The target is a RidA family protein from Fusobacterium: MKKIVYNVPENTRMTFPFSHAAEADGVIYLSGQPSMNLATGEFIDGNFEEQFEQCFKNLEAVLKAAELDNSNVIKCTVFLTDMRDFPLMNELYKKKFKNPYPARSCFSVTGLPMGAKVEIEMIAKR

The starting binder is a nanobody, numbered sequentially along its chain: QVQLQESGGGLVQPGGSLRLSCAASGTISRDSLLGWYRQAPGKERELVASILFEDMTAYAESVEGRFTISRDNVKNTLYLQMNSLKPEDTAMYYCRDQIAKSWGQGTQVTVSS

Co-folded model of the target and the binder:
């Protein structure tokens, strides 16, 4: 089995012990994304909506690096630090996809890196 | 609230080295994004280097290969080792703790022949 990896930007100057995505047999596993600027490594410390939008911006850029888009996504997992954000998350989320929607898990955790309010990971298929 | 204090700045010749330290008044969270920023006169503050945990680092293109960010979790101290300094590195250097939303007061680095 051959593993193909994707990073954004391709020549990233960031050092980390993972890839933004890994692909095998046409299945693409995207790393969870908090609201970090992928080019600079700076955390985008905004309200829930601003952080959510940055997470999706990052994931969409990673999908694009694999020549895919949101229509290829078959599973999303949404990590929250506060379930009170679920209604707003759901409003923003439904705008990112068209029917049929990918499978989804959403739950809260005690904390996310950098004090993030939200982190999102995806699985996509070619 | 965590208070941050930079030190180690000074005047140095081109090609020289300095080591900046940023001491925290309390425990720095291991999952906080810690950073060194700099601001030259008339310019906007820019991120120079950042570290998450002990091993996830990012560097501005202008300093890559010359600067090294590190942290000592026992001493609650962030470091910036600056080698091969250039006049363009002249700036006030600030440390940042993202979770605490804290800035230090800054330490001046001047690179001049």
């Amino acid at each position: 089995m051959k593993k193909i990896v994707y990073n954004v930007p391709e020549n990233t100057r960031m050092t980390f012990p993972f890839s933004h995505a890994a692909e095998a047999d046409g299945v693409i596993y995207l790393s969870g994304q908090p609201s970090m600027n992928l080019a600079t490594g700076e955390f985008i410390d905004g309200n829930f909506e601003e952080q959510f939008e940055q997470c999706f911006k990052n994931l969409e850029a990673v999908l694009k690096a694999a020549e895919l888009d949101n229509s290829n996504v078959i599973k999303c997992t949404v990590f929250l630090t506060d379930m009170r954000d679920f209604p707003l998350m759901n409003e923003l989320y439904k705008k990112k996809f068209k029917n049929p929607y990918p499978a989804r898990s959403c739950f809260s955790v005690t904390g996310l890196p950098m004090g993030a309010k939200v982190e999102i990971e995806m699985i996509a298929k070619r | 609230q965590v208070q941050l204090q930079e030190s180690g700045g000074g005047l140095v010749q081109p090609g020289g080295s300095l080591r900046l330290s940023c001491a925290a008044s309390g425990t720095i969270s291991r999952d906080s994004l810690l950073g060194w920023y700099r601001q030259a006169p008339g310019k906007e503050r820019e991120l120079v280097a950042s570290i998450l945990f002990e091993d996830m680092t990012a560097y501005a293109e202008s300093v890559e290969g010359r600067f090294t960010i590190s942290r000592d979790n026992v001493k609650n101290t962030l470091y910036l080792q600056m080698n091969s300094l250039k006049p363009e590195d002249t700036a006030m250097y600030y440390c940042r703790d993202q979770i605490a939303k804290s800035w230090g007061q800054g330490t001046q680095v001047t690179v001049s022949s």

Every structure and binding effect here is computed, not measured.

Problem: Binder Tyr59, in CDR2, hydrogen-bonds through its backbone to target Arg13. What is the predicted binding consequence of p.Tyr59Trp?

Solution: Improvement. Tryptophan keeps that bond, adds backbone pairing with Arg13, and lies against target Arg13, Met14 and Thr15. Its broader ring probably covers this loop better. The change is carried forward.

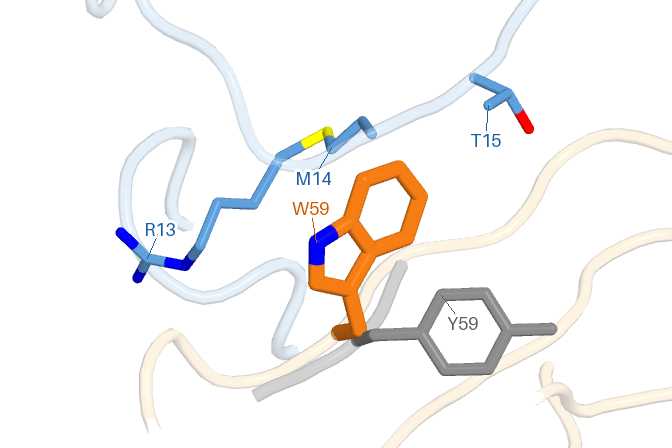
The p.Tyr59Trp change beside Arg13, Met14 and Thr15, with the old side chain gray, the new one orange and target residues blue. Only one of the repeated predictions is pictured each time, with dashes for its possible hydrogen bonds; the text counts only contacts that most of the models share.

Problem: Binder Leu33, in CDR1, nestles against target Met36, Phe43 and Met114. Is the p.Leu33Phe mutant predicted to bind more tightly than the best design so far?

Solution: No, much less tightly. Phenylalanine trades those partners for target Gly41, and binder Asp31 loses its backbone bond to Met114. Leaving the hydrophobic patch is the likely cost.

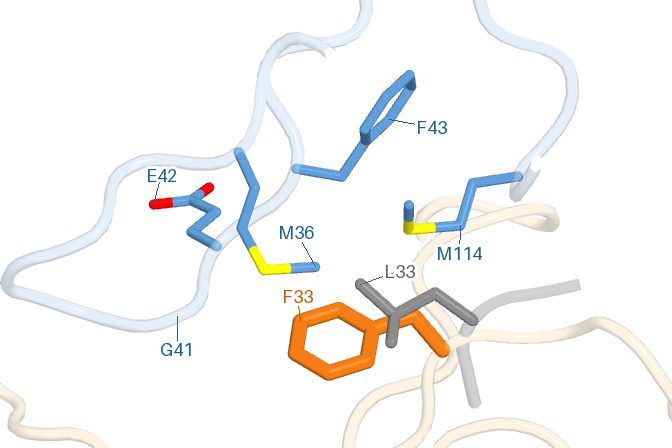
The p.Leu33Phe change with target Met36, Gly41, Phe43 and Met114.

Problem: Binder Thr57, in CDR2, hydrogen-bonds to target Thr15 through both backbone and side chain. Would p.Thr57His be a step backward?

Solution: Yes, predicted binding worsens sharply. No reliable bound arrangement emerges, so there are no contacts to inspect. The ring may fit poorly where the backbones meet.

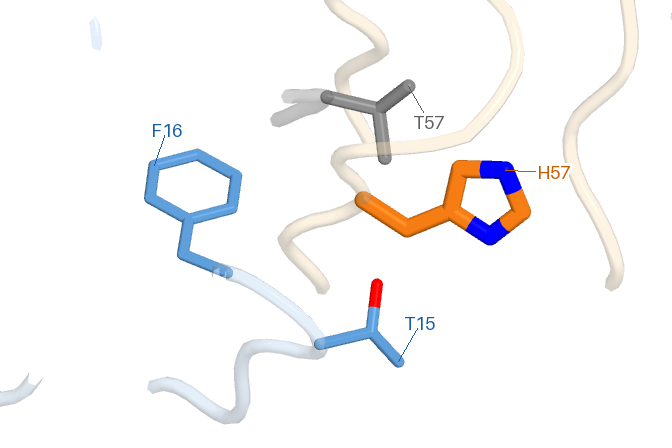
The p.Thr57His change with target Thr15 and Phe16.

Problem: Like Thr57, binder Asp55 in CDR2 bonds to target Thr15, though only through its backbone. Could p.Asp55Ser + p.Thr57Ile give a tighter hold?

Solution: No, the predicted hold is looser. The backbone bonds to Thr15 survive, but isoleucine lacks threonine's hydrogen-bonding hydroxyl, and some contacts with target Glu42 and Met114 disappear. The missing hydroxyl may matter, although the two changes cannot be separated.

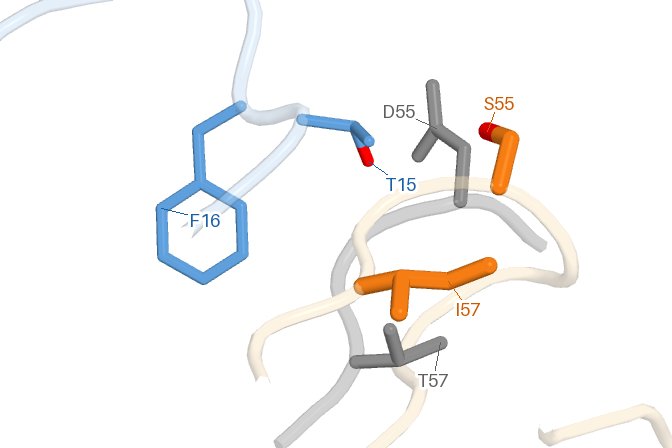
The p.Asp55Ser + p.Thr57Ile changes with target Thr15 and Phe16.

Problem: Binder Asp31, in CDR1, pairs backbones with target Met114, while binder Ser50 grazes target Gly41. Would p.Asp31Leu + p.Ser50Gly bind any differently from the best design so far?

Solution: No, essentially no differently in the prediction. Leu31 only brushes Met114, and Gly50 has no lasting partner. New hydrogen bonds from binder Tyr37 to target Thr40 and Glu42 may offset the losses. The changes are not kept.

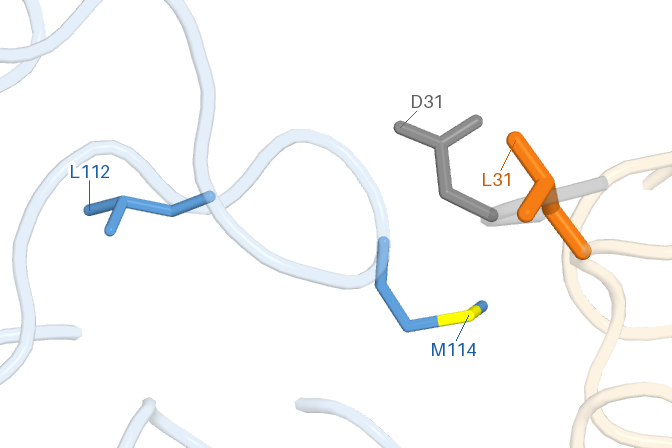
The p.Asp31Leu change with target Leu112 and Met114.

Problem: Binder Leu52, in CDR2, rests on target Met114. Gain, loss or no change from p.Leu52Tyr?

Solution: No change in predicted binding. Tyrosine also reaches target Pro113 and bonds to the Met114 backbone, but binder Asp31 loses its own bond there. The exchange appears even, and leucine stays.

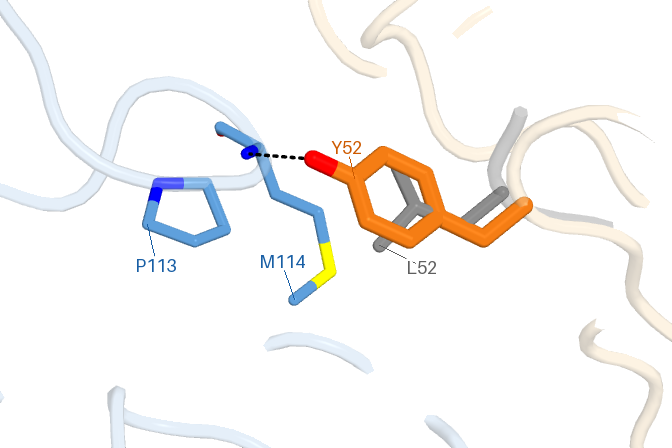
The p.Leu52Tyr change with target Pro113 and Met114.

Problem: Return to binder Thr57 and its bonds to target Thr15. What verdict describes the predicted effect of p.Thr57Asn?

Solution: Decline, and a steep one. The mutant cannot be placed on the target with confidence. Polarity alone seems insufficient, which suggests that threonine's compact, branched shape matters as well as its hydroxyl.

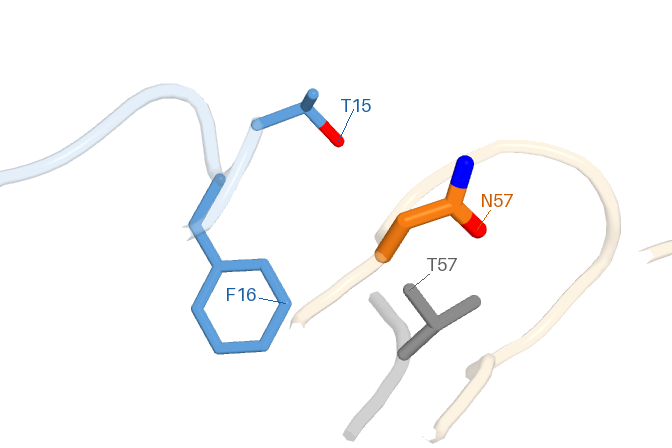
The p.Thr57Asn change with target Thr15 and Phe16.

Problem: Binder Leu33 and Leu52 both touch target Met114, and Leu33 also meets Met36 and Phe43. Does p.Leu33Val + p.Leu52Pro bind more tightly than the best design so far?

Solution: No, it is predicted to bind less tightly. Of leucine's partners, the shorter valine keeps only Met114, while proline moves to target Met36 and Gly41. Poorer filling of the patch or a proline-stiffened CDR2 could be responsible.

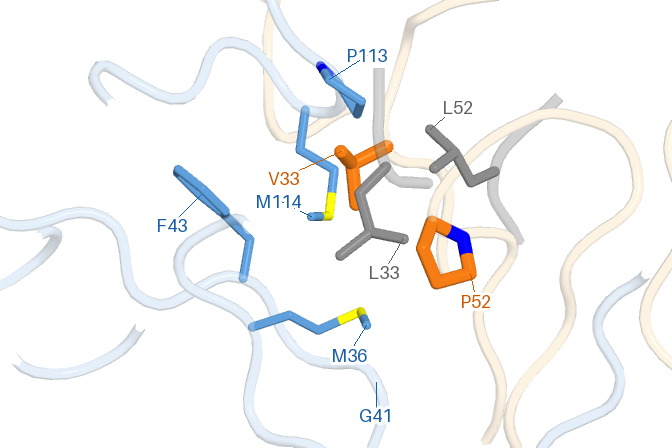
The p.Leu33Val + p.Leu52Pro changes with target Met36, Gly41, Phe43, Pro113 and Met114.

Problem: Binder Ala58, in CDR2, only skims target Arg13, Met14, Thr40 and Gly41. Would p.Ala58Tyr set the binder back?

Solution: No, it is a predicted step forward. Tyrosine presses against those same residues and hydrogen-bonds to Arg13 and the Thr40 backbone. In CDR3, binder Gln98 switches from target Asp45 to Met114. Either adjustment may help, so the ring itself need not be the cause. Tyr58 is carried forward.

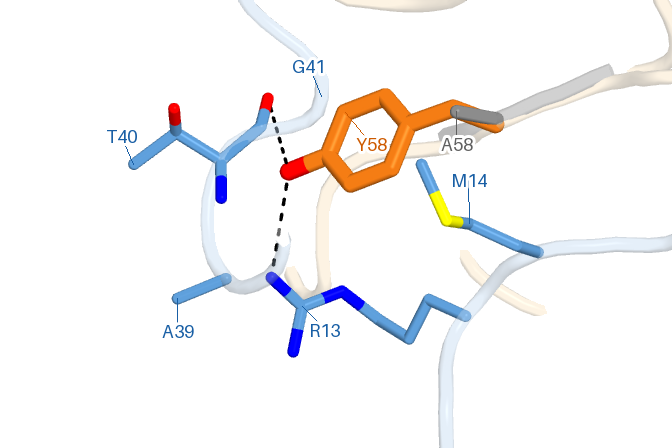
The p.Ala58Tyr change with target Arg13, Met14, Thr40 and Gly41.

Problem: Binder Leu33 now contacts target Met36 and Met114. Could p.Leu33Tyr tighten the hold?

Solution: No, the predicted hold stays similar. Tyrosine retains both methionines, reaches target Phe43 and bonds to the Gly41 backbone. Its hydroxyl may anchor the ring in a way phenylalanine cannot, although the surrounding binder also differs between those mutants. Leucine remains.

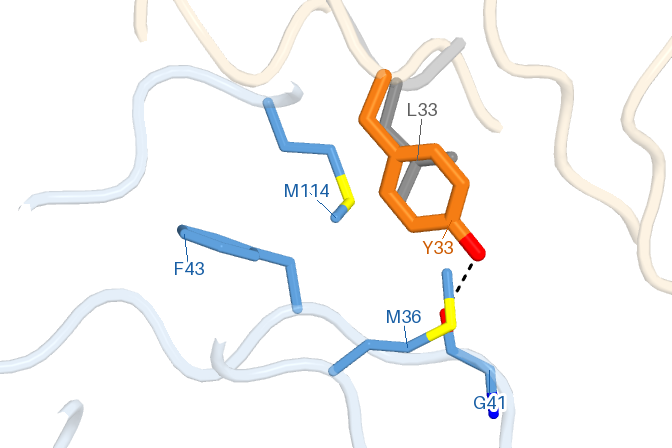
The p.Leu33Tyr change with target Met36, Gly41, Phe43 and Met114.

Problem: Binder Asp31 pairs backbones with target Met114, and binder Leu52 leans on that same residue. Would p.Asp31Asn + p.Leu52His bind any differently from the best design so far?

Solution: Yes, it is predicted to bind more strongly. Asparagine keeps the pairing, touches target Pro113, and bonds through its side chain to the Leu112 and Met114 backbone. Histidine lies against Pro113 and Met114. An amide can donate hydrogen bonds to backbone carbonyls, which charged aspartate cannot, but the credit belongs to the pair. Both are carried forward.

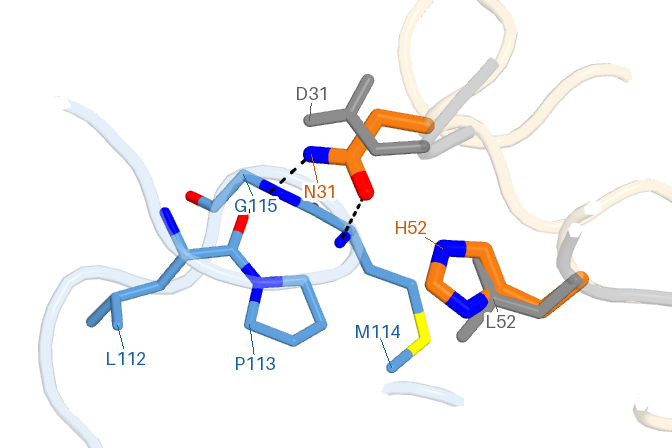
The p.Asp31Asn + p.Leu52His changes with target Leu112, Pro113 and Met114.

Problem: Binder Asn31 holds target Leu112 through Met114. Binder Tyr58 covers target Arg13, Met14, Thr40 and Gly41, bonding to the Ala39 and Thr40 backbone. Gain, loss or no change from p.Asn31Thr + p.Tyr58Arg?

Solution: A large predicted loss. Threonine keeps only the backbone pairing with Met114. Arginine touches target Met14, Phe16, Met36 and Gly41 without tyrosine's hydrogen bonds. Losing the amide could hurt, as could placing a charge among hydrophobic residues.

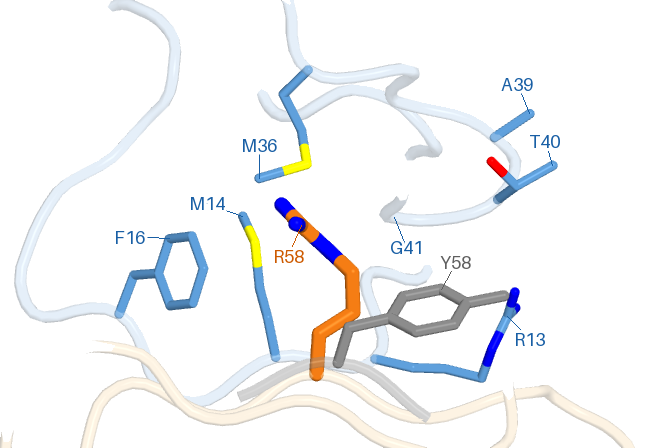
The p.Tyr58Arg change with target Arg13, Met14, Phe16, Met36, Thr40 and Gly41.

Problem: Binder Leu33 still sits against target Met36 and Met114. What does p.Leu33Ile do to predicted binding?

Solution: Decline, by a wide margin. Isoleucine touches the same methionines, but nearby binder Asn31 loses its Leu112 bond, Pro113 contact and Met114 backbone pairing. Branching next to the backbone, a feature shared with valine, may displace CDR1.

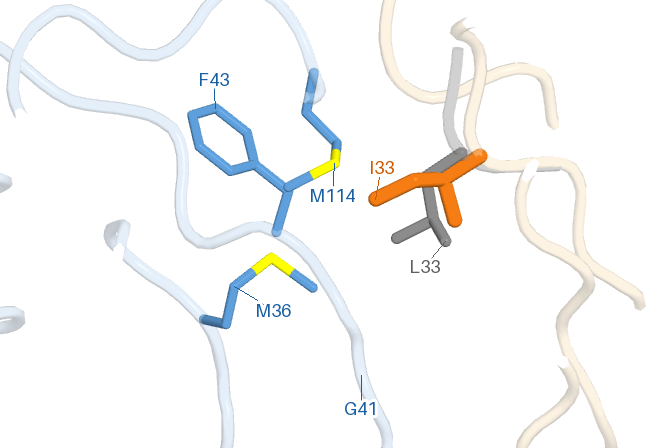
The p.Leu33Ile change with target Met36 and Met114.

Problem: Binder Asn31 bonds to the backbone of target Leu112 and Met114 and touches Pro113. Does p.Asn31Ile bind more tightly than the best design so far?

Solution: No, far less tightly in the prediction. As with threonine, only the backbone pairing remains. This single change suggests that the amide matters in the present design, though it does not measure asparagine's advantage over the original aspartate.

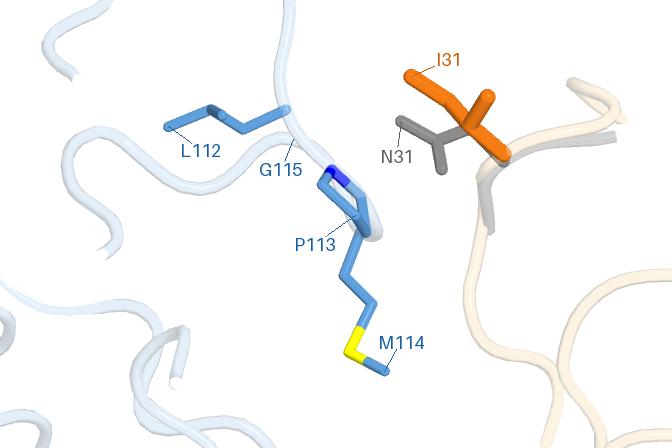
The p.Asn31Ile change with target Leu112, Pro113 and Met114.

Problem: Binder Met56, in CDR2, lies against target Phe16 and Pro17. Would p.Met56Glu be a step backward?

Solution: Yes, predicted binding deteriorates badly, and no dependable complex is modelled. Burying a carboxylate against these nonpolar rings would probably be costly.

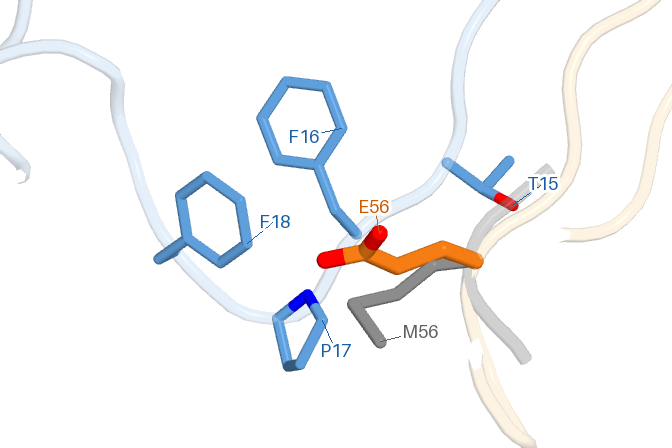
The p.Met56Glu change with target Phe16 and Pro17.

Problem: Binder Tyr58 spans target Arg13 and Met14 on one side and Ala39 through Gly41 on the other. Could p.Tyr58Ser give a firmer hold?

Solution: No, the predicted hold is about the same. Serine touches only Met14, and binder Leu33 lets go of target Met36. The contacts do not explain why so little is lost, but the ring appears dispensable here. Tyr58 stays.

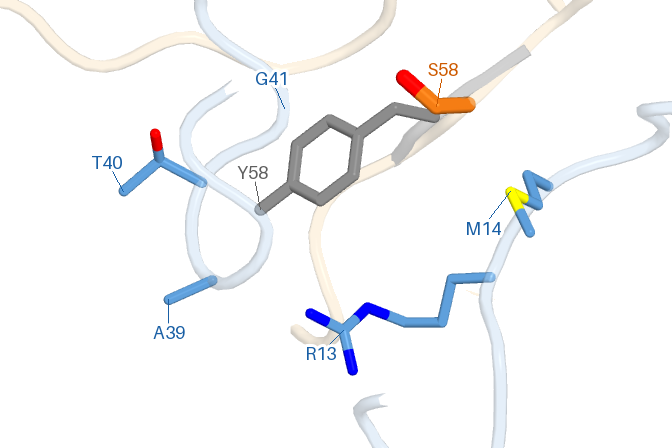
The p.Tyr58Ser change with target Arg13, Met14, Ala39, Thr40 and Gly41.

The best design overall carries p.Asp31Asn + p.Leu52His + p.Ala58Tyr + p.Tyr59Trp. It has a confidently modelled interface and is predicted to bind far better than the starting nanobody: QVQLQESGGGLVQPGGSLRLSCAASGTISRNSLLGWYRQAPGKERELVASIHFEDMTYWAESVEGRFTISRDNVKNTLYLQMNSLKPEDTAMYYCRDQIAKSWGQGTQVTVSS

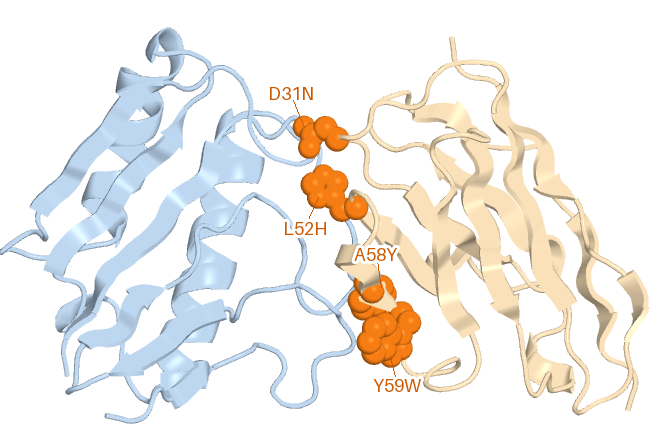
The final complex, with the target pale blue, the binder pale orange and side chains that differ from the start as orange spheres.

Along target Arg13 through Pro17, the predictions favor a close-fitting CDR2: hydrophobic methionine at binder position 56, threonine at 57 to bond with Thr15, and broad tryptophan at 59. Position 58 prefers tyrosine to alanine, yet accepts serine.

Around target Leu112 through Met114, they favor a hydrogen-bonding amide at binder position 31, with histidine at 52 against Pro113 and Met114. Position 33 suits leucine, or tyrosine, against target Met36 and Met114. Binder Gln98 and Ile99 also contact Met114, but remain unvaried.

The predictions argue against glutamate at binder position 56, histidine or asparagine at 57, phenylalanine or isoleucine at 33, and isoleucine in place of Asn31. Valine at 33, proline at 52, threonine at 31, isoleucine at 57 and arginine at 58 are also suspect, although each appears only alongside another change.